Mutations in a minibinder against a DUF3122 protein

The target was a DUF3122 domain-containing protein from Cyanophyceae.

Target sequence: MSRIRTGFYYRFSPAHLDKQRCRVWLCGWLAIALLLFGSPSAASASTHRYSEAGDRVLWRSLQTLRDEHQTAWQIVFYKRMKAGETDSLNLRLVGFPGGAELTRQPLTISTRDGQTWTAFPVTDTPLPNTAGEYDLRPVMFELNGNPAIELYLPTAEPLKLTVPPFVIQEWKTVAQKAS

Starting binder sequence: MEEYYIPPIKVDGKDLTLFIRKKGNEYSFYVYSFEEGKFLGYRTEVDIKSEDVVDVRGYEIEQ

Backbone model:
């Protein structure tokens, strides 16, 4: 039995609208896009604290980074605490749907001077097949300073994503939050 | 191909991120929820065929 897919189609023709109303409508969409696209500094202003259910607190660092093929990834490093104690320290990678799929293999992490780690997947998080989440406690405990690191994504074809030093500094700031 | 993320905003208790992919005159939009760990709703595709013709399509997101 084949699956029934739902979707929609709409064809908009500005020629059927008053040119003044069409221009006002298009300007409205442009204004919404400008509010949504924000300044580059808004995108780089990137840490936030959340209260969660069960008296949990979450701090996250959110960045957009590009892999070696210039494909964009949302990169979220977060610390979750319960009763002042660290519950998790995780990295979530989120790619576009239909992009490179992340297998359930560990993430390999290295520095340019040859230090390496294996970050194991957090298996209890239901994510899209182009997203993954990894335990970064061993990395953050052992990493000295703020070197750039290389992420070797567990994709079918080898794929590298570089995390620059300013992002590592931000991750360390998040990891040090007490509350 | 050009790919963009809009910084998340809080909507109805959810931290939502807009993912945008541009290929020529074709734009795809996705909404991602950090708390739910998934993409919400449809992939919305906008295809600007000419100054006078714009197609808007929605597709289920396979994830």
């Amino acid at each position: 039995m084949s699956r029934i897919r739902t979707g929609f189609y709409y064809r908009f023709s500005p020629a059927h609208l008053d040119k003044q109303r069409c221009r006002v409508w298009l300007c409205g969409w442009l204004a919404i896009a400008l509010l949504l696209f924000g300044s580059p500094s808004a995108a780089s202003a990137s840490t936030h604290r959340y209260s969660e259910a069960g008296d949990r607190v979450l701090w996250r660092s959110l960045q957009t980074l590009r892999d070696e093929h210039q494909t964009a990834w949302q990169i979220v490093f977060y610390k979750r605490m319960k009763a002042g104690e660290t519950d998790s320290l995780n990295l979530r990678l989120v790619g576009f749907p239909g992009g490179a799929e992340l297998t359930r293999q560990p993430l390999t992490i290295s520095t340019r001077d040859g230090q390496t780690w294996t970050a194991f997947p957090v298996t209890d998080t239901p994510l899209p097949n182009t997203a993954g989440e990894y335990d970064l406690r061993p990395v953050m405990f052992e990493l000295n300073g703020n070197p750039a690191i290389e992420l070797y994504l567990p994709t079918a074809e080898p794929l590298k994503l570089t995390v620059p030093p300013f992002v590592i500094q931000e991750w360390k700031t998040v990891a040090q939050k007490a509350s | 191909m050009e790919e963009y993320y809009i910084p998340p905003i809080k909507v109805d208790g959810k931290d939502l991120t807009l993912f945008i992919r541009k290929k020529g005159n074709e734009y795809s939009f996705y909404v991602y929820s950090f708390e739910e760990g998934k993409f919400l709703g449809y992939r919305t595709e906008v295809d600007i065929k000419s100054e006078d013709v714009v197609d808007v399509r929605g597709y289920e997101i396979e994830q």

All structures and effects on binding described here were computed, and none was measured experimentally.

The first variant carried Val54Ala in the binder's sixth strand, where valine paired its backbone with target Phe12 and packed against that residue. The modelled interaction became much weaker, and the starting sequence remained the working design. Alanine kept no steady contact, and the neighboring binder Val53 and Asp55 each lost one. Valine suits extended strands better than alanine, so it may have supported the pairing.

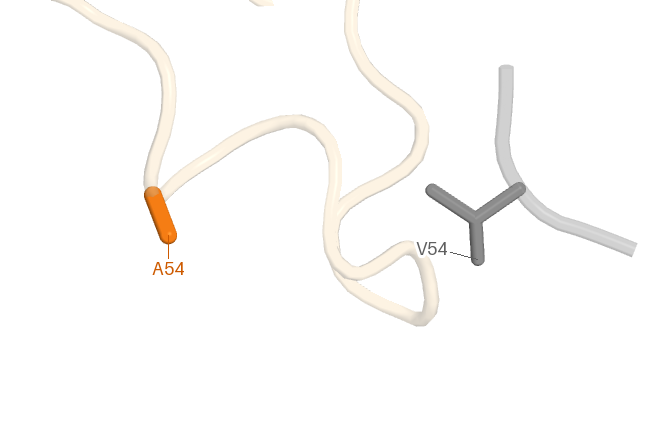
Val54Ala is shown with the old binder laid onto the new pose, the old side chain gray and the new one orange; target residues, elsewhere blue, are too distant to appear. Here and below, any dashes link polar atoms that lie close in one sampled model; the discussion ignores those that don't recur across predictions.

Lys38Arg changed a fourth-strand residue that only grazed target Pro128. The mutation was computed to be favorable and entered the working design. Arginine kept the positive charge and the same marginal contact, so the contacts did not explain the gain.

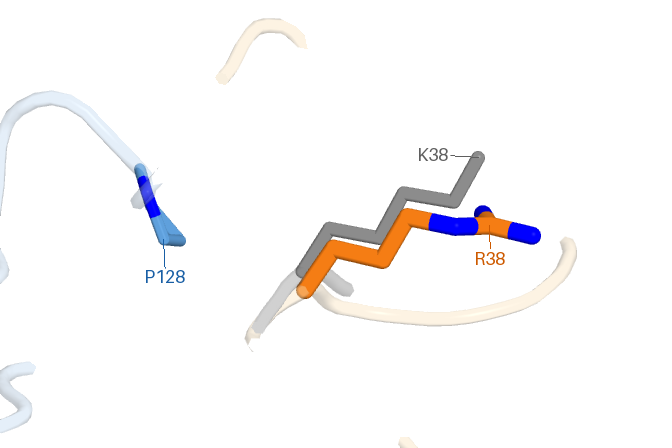
Lys38Arg is shown beside target Pro128.

Binder Phe34, in a loop, lay against target Leu58, Val76, Tyr78 and Arg92. Phe34Met was predicted to be very harmful and was discarded. Methionine retained a backbone hydrogen bond to Arg92 but packed only against Val76, suggesting that a slender, flexible chain could not cover the surface reached by the ring.

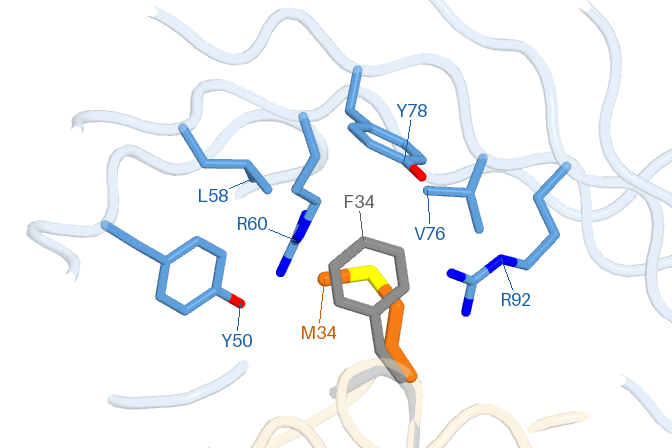
Phe34Met is shown among target Tyr50, Leu58, Arg60, Val76, Tyr78 and Arg92.

Tyr59His replaced a sixth-strand tyrosine that brushed target Thr6. The modelled interaction weakened sharply, and tyrosine stayed. Histidine made the same faint contact, leaving the size of the loss unexplained.

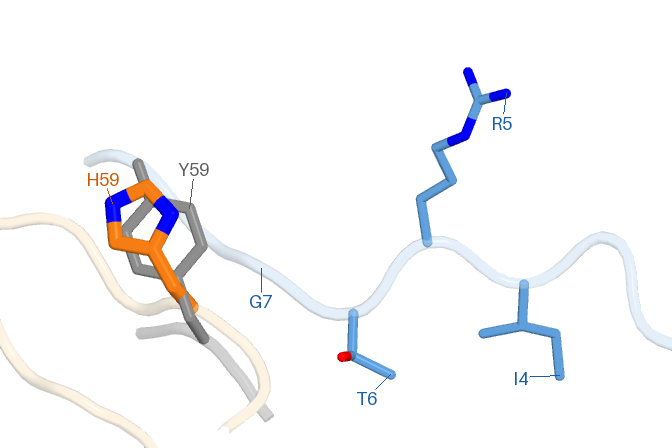
Tyr59His is shown with target Ile4, Arg5, Thr6 and Gly7.

Ile48Thr altered a fifth-strand residue with no steady target partner. It was computed to be unfavorable and was dropped. Threonine just reached target Leu26, and binder Ile6 gained packing on target Leu36, but binder Glu51 lost its salt bridge to target Arg23. That loss may have contributed.

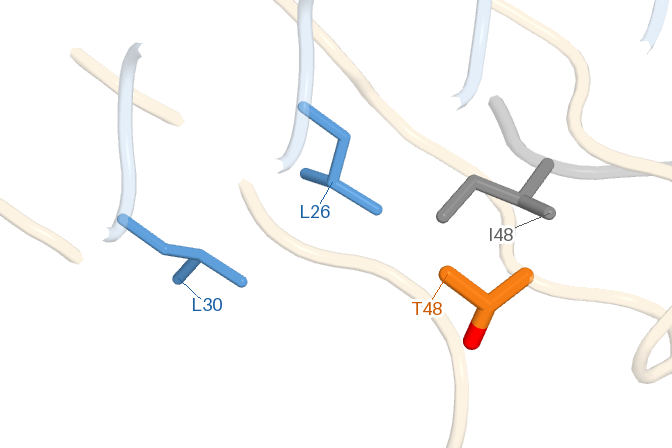
Ile48Thr is shown near target Leu26 and Leu30.

In the binder's second strand, Arg21 rested against target Phe96. Arg21Ile was predicted to be severely harmful and was rejected. The variant could not be placed reliably on the target, so the cause was uncertain, although the short, branched isoleucine may have lacked arginine's reach.

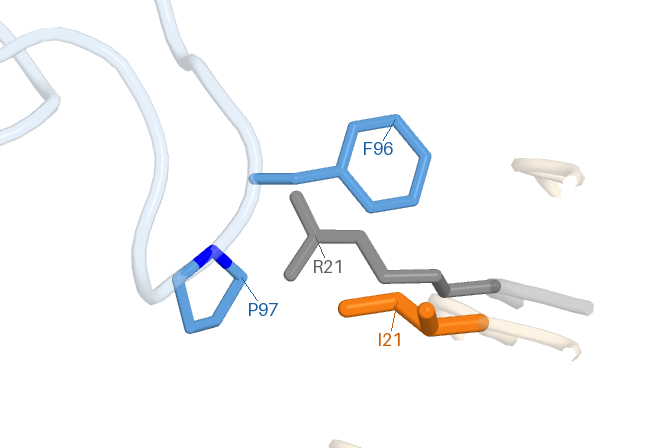
Arg21Ile is shown with target Phe96 and Pro97.

Tyr30Phe removed the hydroxyl from a third-strand ring that packed against target Phe96 and Pro97. The modelled interaction grew weaker, and the working design kept tyrosine. Phenylalanine preserved both contacts, so the hydroxyl apparently mattered in a way the contacts did not reveal.

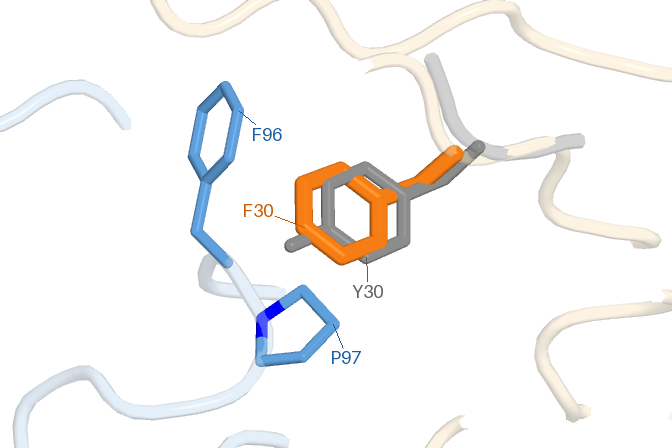
Tyr30Phe is shown against target Phe96 and Pro97.

Val56Met fell in the sixth strand, where valine packed against target Phe8 and paired its backbone with target Tyr10. Computed to be strongly unfavorable, it was not retained. No dependable arrangement of the complex emerged. As at binder position 54, a compact, beta-branched side chain may have helped hold the strand in shape for pairing.

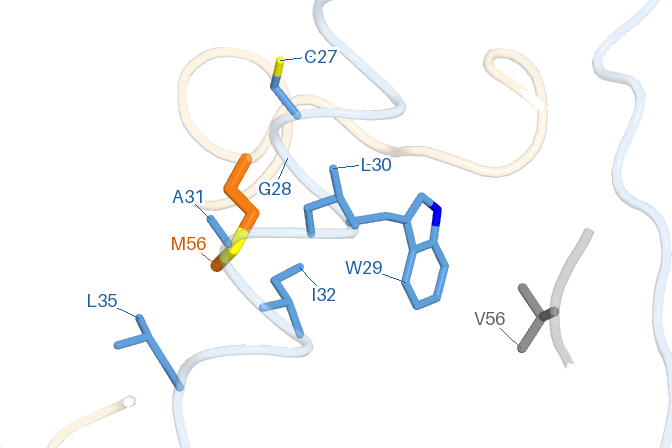
Val56Met is shown laid onto the earlier design's pose, with target Cys27, Gly28, Trp29, Leu30, Ala31, Ile32 and Leu35.

Pro7Ile replaced a first-strand proline that had no steady contact with the target. The modelled interaction became much stronger, and the mutation joined Lys38Arg in the working design. Isoleucine packed against target Leu35, and the pose shifted. Binder Tyr4 took over from binder Glu3 the backbone hydrogen bond to target Arg66 and also packed against target Thr71 and Ala72. Proline restricts the backbone and lacks an amide hydrogen, so the exchange may have let the strand realign while adding a hydrophobic contact.

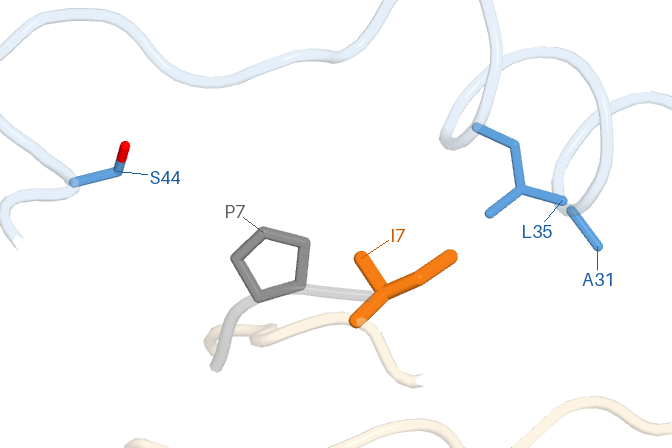
Pro7Ile is shown with target Ala31, Leu35 and Ser44.

Glu51Arg/Asp52Thr changed two acidic loop residues, of which only the glutamate lightly touched the target, at Pro14. The pair was predicted to be harmless but brought no gain and was left out. The pose shifted, yet neither new residue found a steady partner, consistent with a tolerant loop.

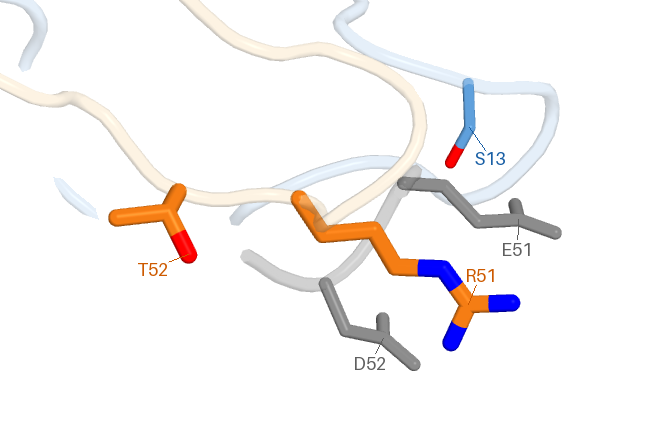
Glu51Arg/Asp52Thr is shown near target Ser13, with the old binder laid onto the new pose.

Lys49Gln/Glu62Arg replaced a fifth-strand lysine without steady target contacts and a glutamate near the binder's end that skimmed target Arg5. The modelled interaction stayed about the same, and neither mutation was kept. In the shifted pose neither replacement engaged the target, which probably explained why the altered charges mattered so little.

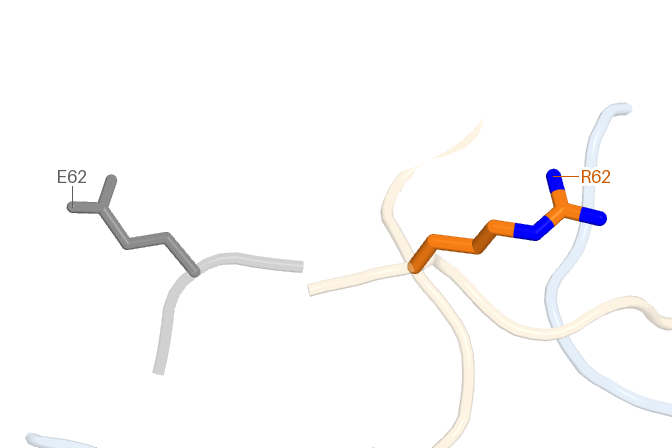
Glu62Arg is shown with the old binder laid onto the new pose and no target residue near enough to draw.

Gly37Ser added a side chain in the fourth strand, where glycine made glancing contact with target Arg92, Pro126, Leu127 and Pro128. The computed effect was neutral, so glycine remained. Serine hydrogen-bonded to Arg92 as the pose shifted, but the bond may only have repaid the cost of displacing water or accommodating the side chain.

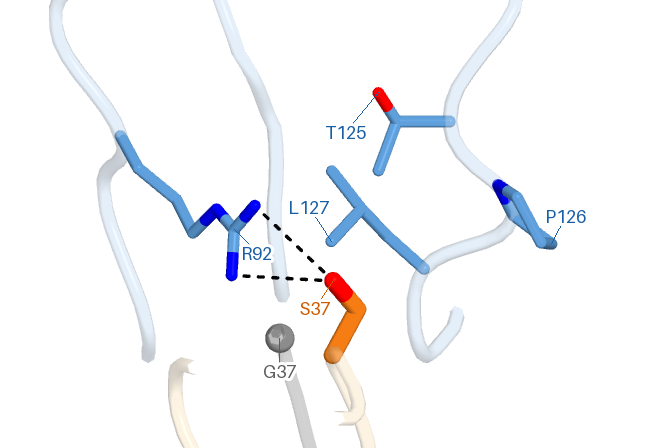
Gly37Ser is shown with target Arg92, Thr125, Pro126 and Leu127.

Phe19Trp enlarged a second-strand ring that lay against target Val94 and Phe96. It was predicted to be harmful and was set aside. Tryptophan also reached target Gln74 and Gly95, but the pose shifted. Despite gains elsewhere, binder Asp15 lost a hydrogen bond to target Tyr50, and binder Thr17 lost its packing on Gln74. The larger ring probably disturbed its neighbors' fit.

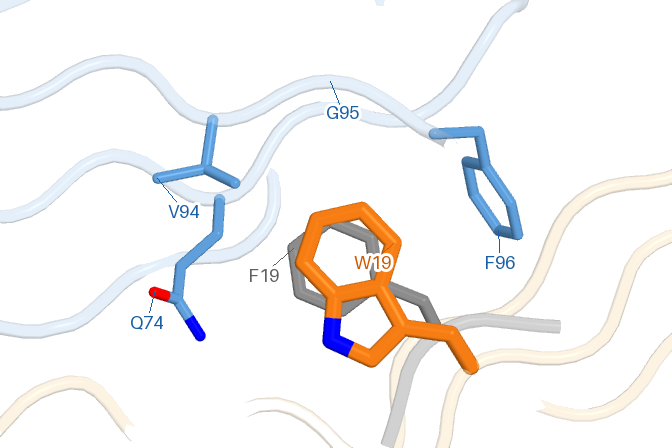
Phe19Trp is shown with target Gln74, Val94, Gly95 and Phe96.

Phe29Val shrank a third-strand residue that made no lasting target contact. The modelled interaction hardly changed in strength, and the working design stood. Valine likewise had no partner, although the binder adopted a different pose, so the position could not be assumed structurally unimportant.

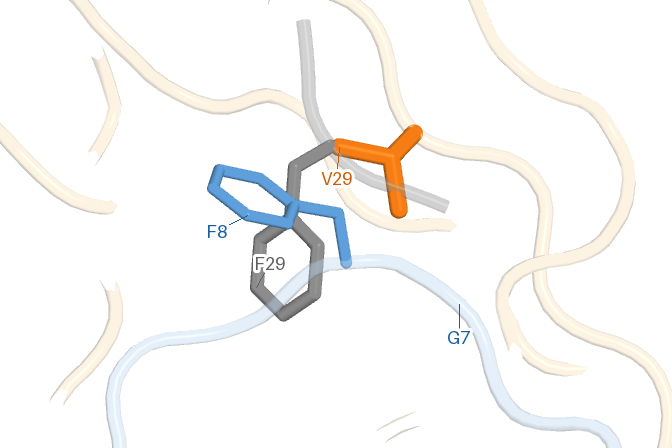
Phe29Val is shown near target Gly7 and Phe8, with the old binder laid onto the new pose.

Tyr32Trp/Val53Pro combined mutations in the third and sixth strands. The tyrosine had hydrogen-bonded to target Arg92 and packed against target Val94, while the valine by then had no steady contact. The pair was computed to be neutral and was not adopted. In a shifted pose, tryptophan bonded instead to target Gln74 and packed against target Val94, Leu127 and Pro128, while proline stayed unengaged. Packing lost by binder Thr17 and Phe39 may have offset these gains.

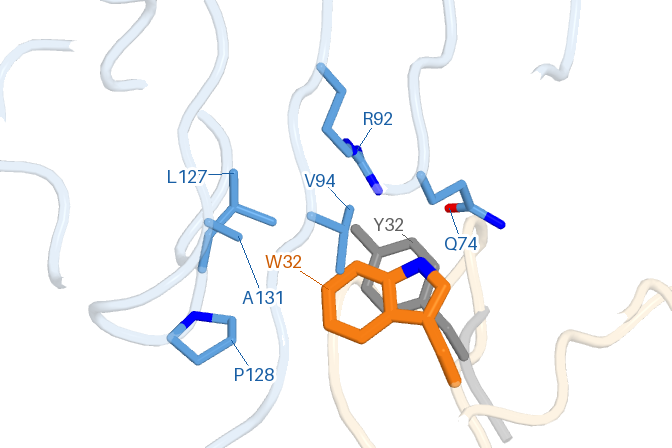
Tyr32Trp is shown with target Gln74, Arg92, Val94, Leu127, Pro128 and Ala131.

Thr17Ser/Val53Glu changed that same valine and a second-strand threonine that both hydrogen-bonded to and packed against target Gln74. The modelled interaction strengthened, and both mutations were kept. The pose shifted, serine preserved the hydrogen bond without the packing, and glutamate formed a salt bridge with target Arg11. Charge pairing was a plausible contributor, but neither mutation was tried alone.

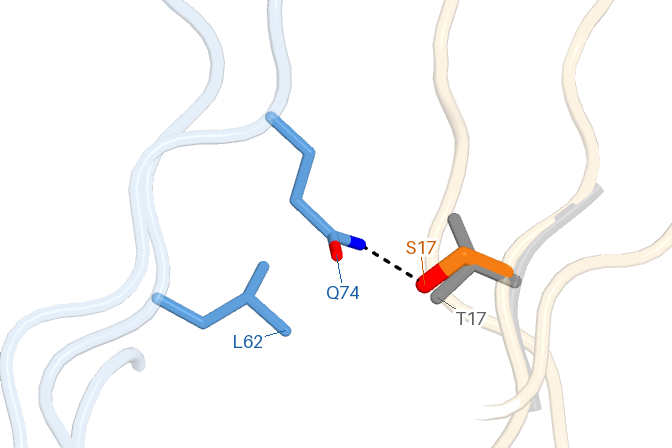
Thr17Ser is shown with target Leu62 and Gln74.

The best design overall carried Pro7Ile/Thr17Ser/Lys38Arg/Val53Glu. Its interface was modelled with confidence, and its predicted interaction was much stronger than that of the starting binder.

Final binder sequence: MEEYYIIPIKVDGKDLSLFIRKKGNEYSFYVYSFEEGRFLGYRTEVDIKSEDEVDVRGYEIEQ

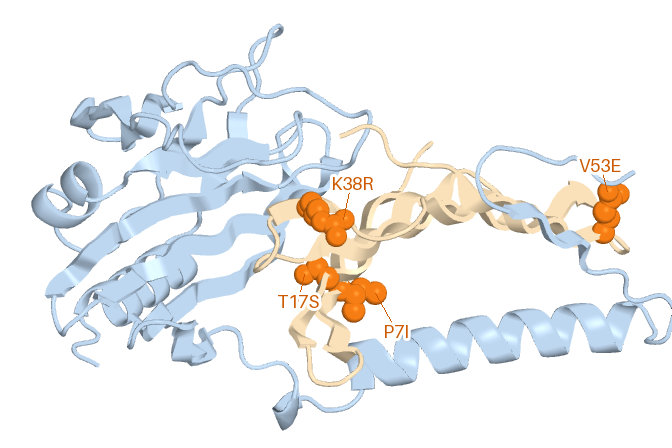
The final complex is shown with the target pale blue, the binder pale orange and the mutated side chains as orange spheres.

The predictions favored a binder that engaged two regions of this target. Along target Phe8 to Phe12, they favored backbone pairing through binder Val54, Val56 and Gly58, with binder Glu53 and Asp55 offering acidic groups to target Arg11. On the surface around target Val76, Val94 and Phe96, they favored aromatic rings of fitting size at binder Phe19, Tyr30 and Phe34, together with the long Arg21. They also preferred isoleucine to proline at binder position 7, which in the final model packed against target Phe37, and accepted a small hydroxyl side chain at position 17 facing target Gln74. Binder Arg38, Ile48 and Tyr59 were preferred for less evident reasons. The changes to avoid, by these predictions, were replacing the paired valines, removing the ring at position 34 or the hydroxyl at 30, shortening Arg21 to isoleucine, and enlarging Phe19 even when that added contacts.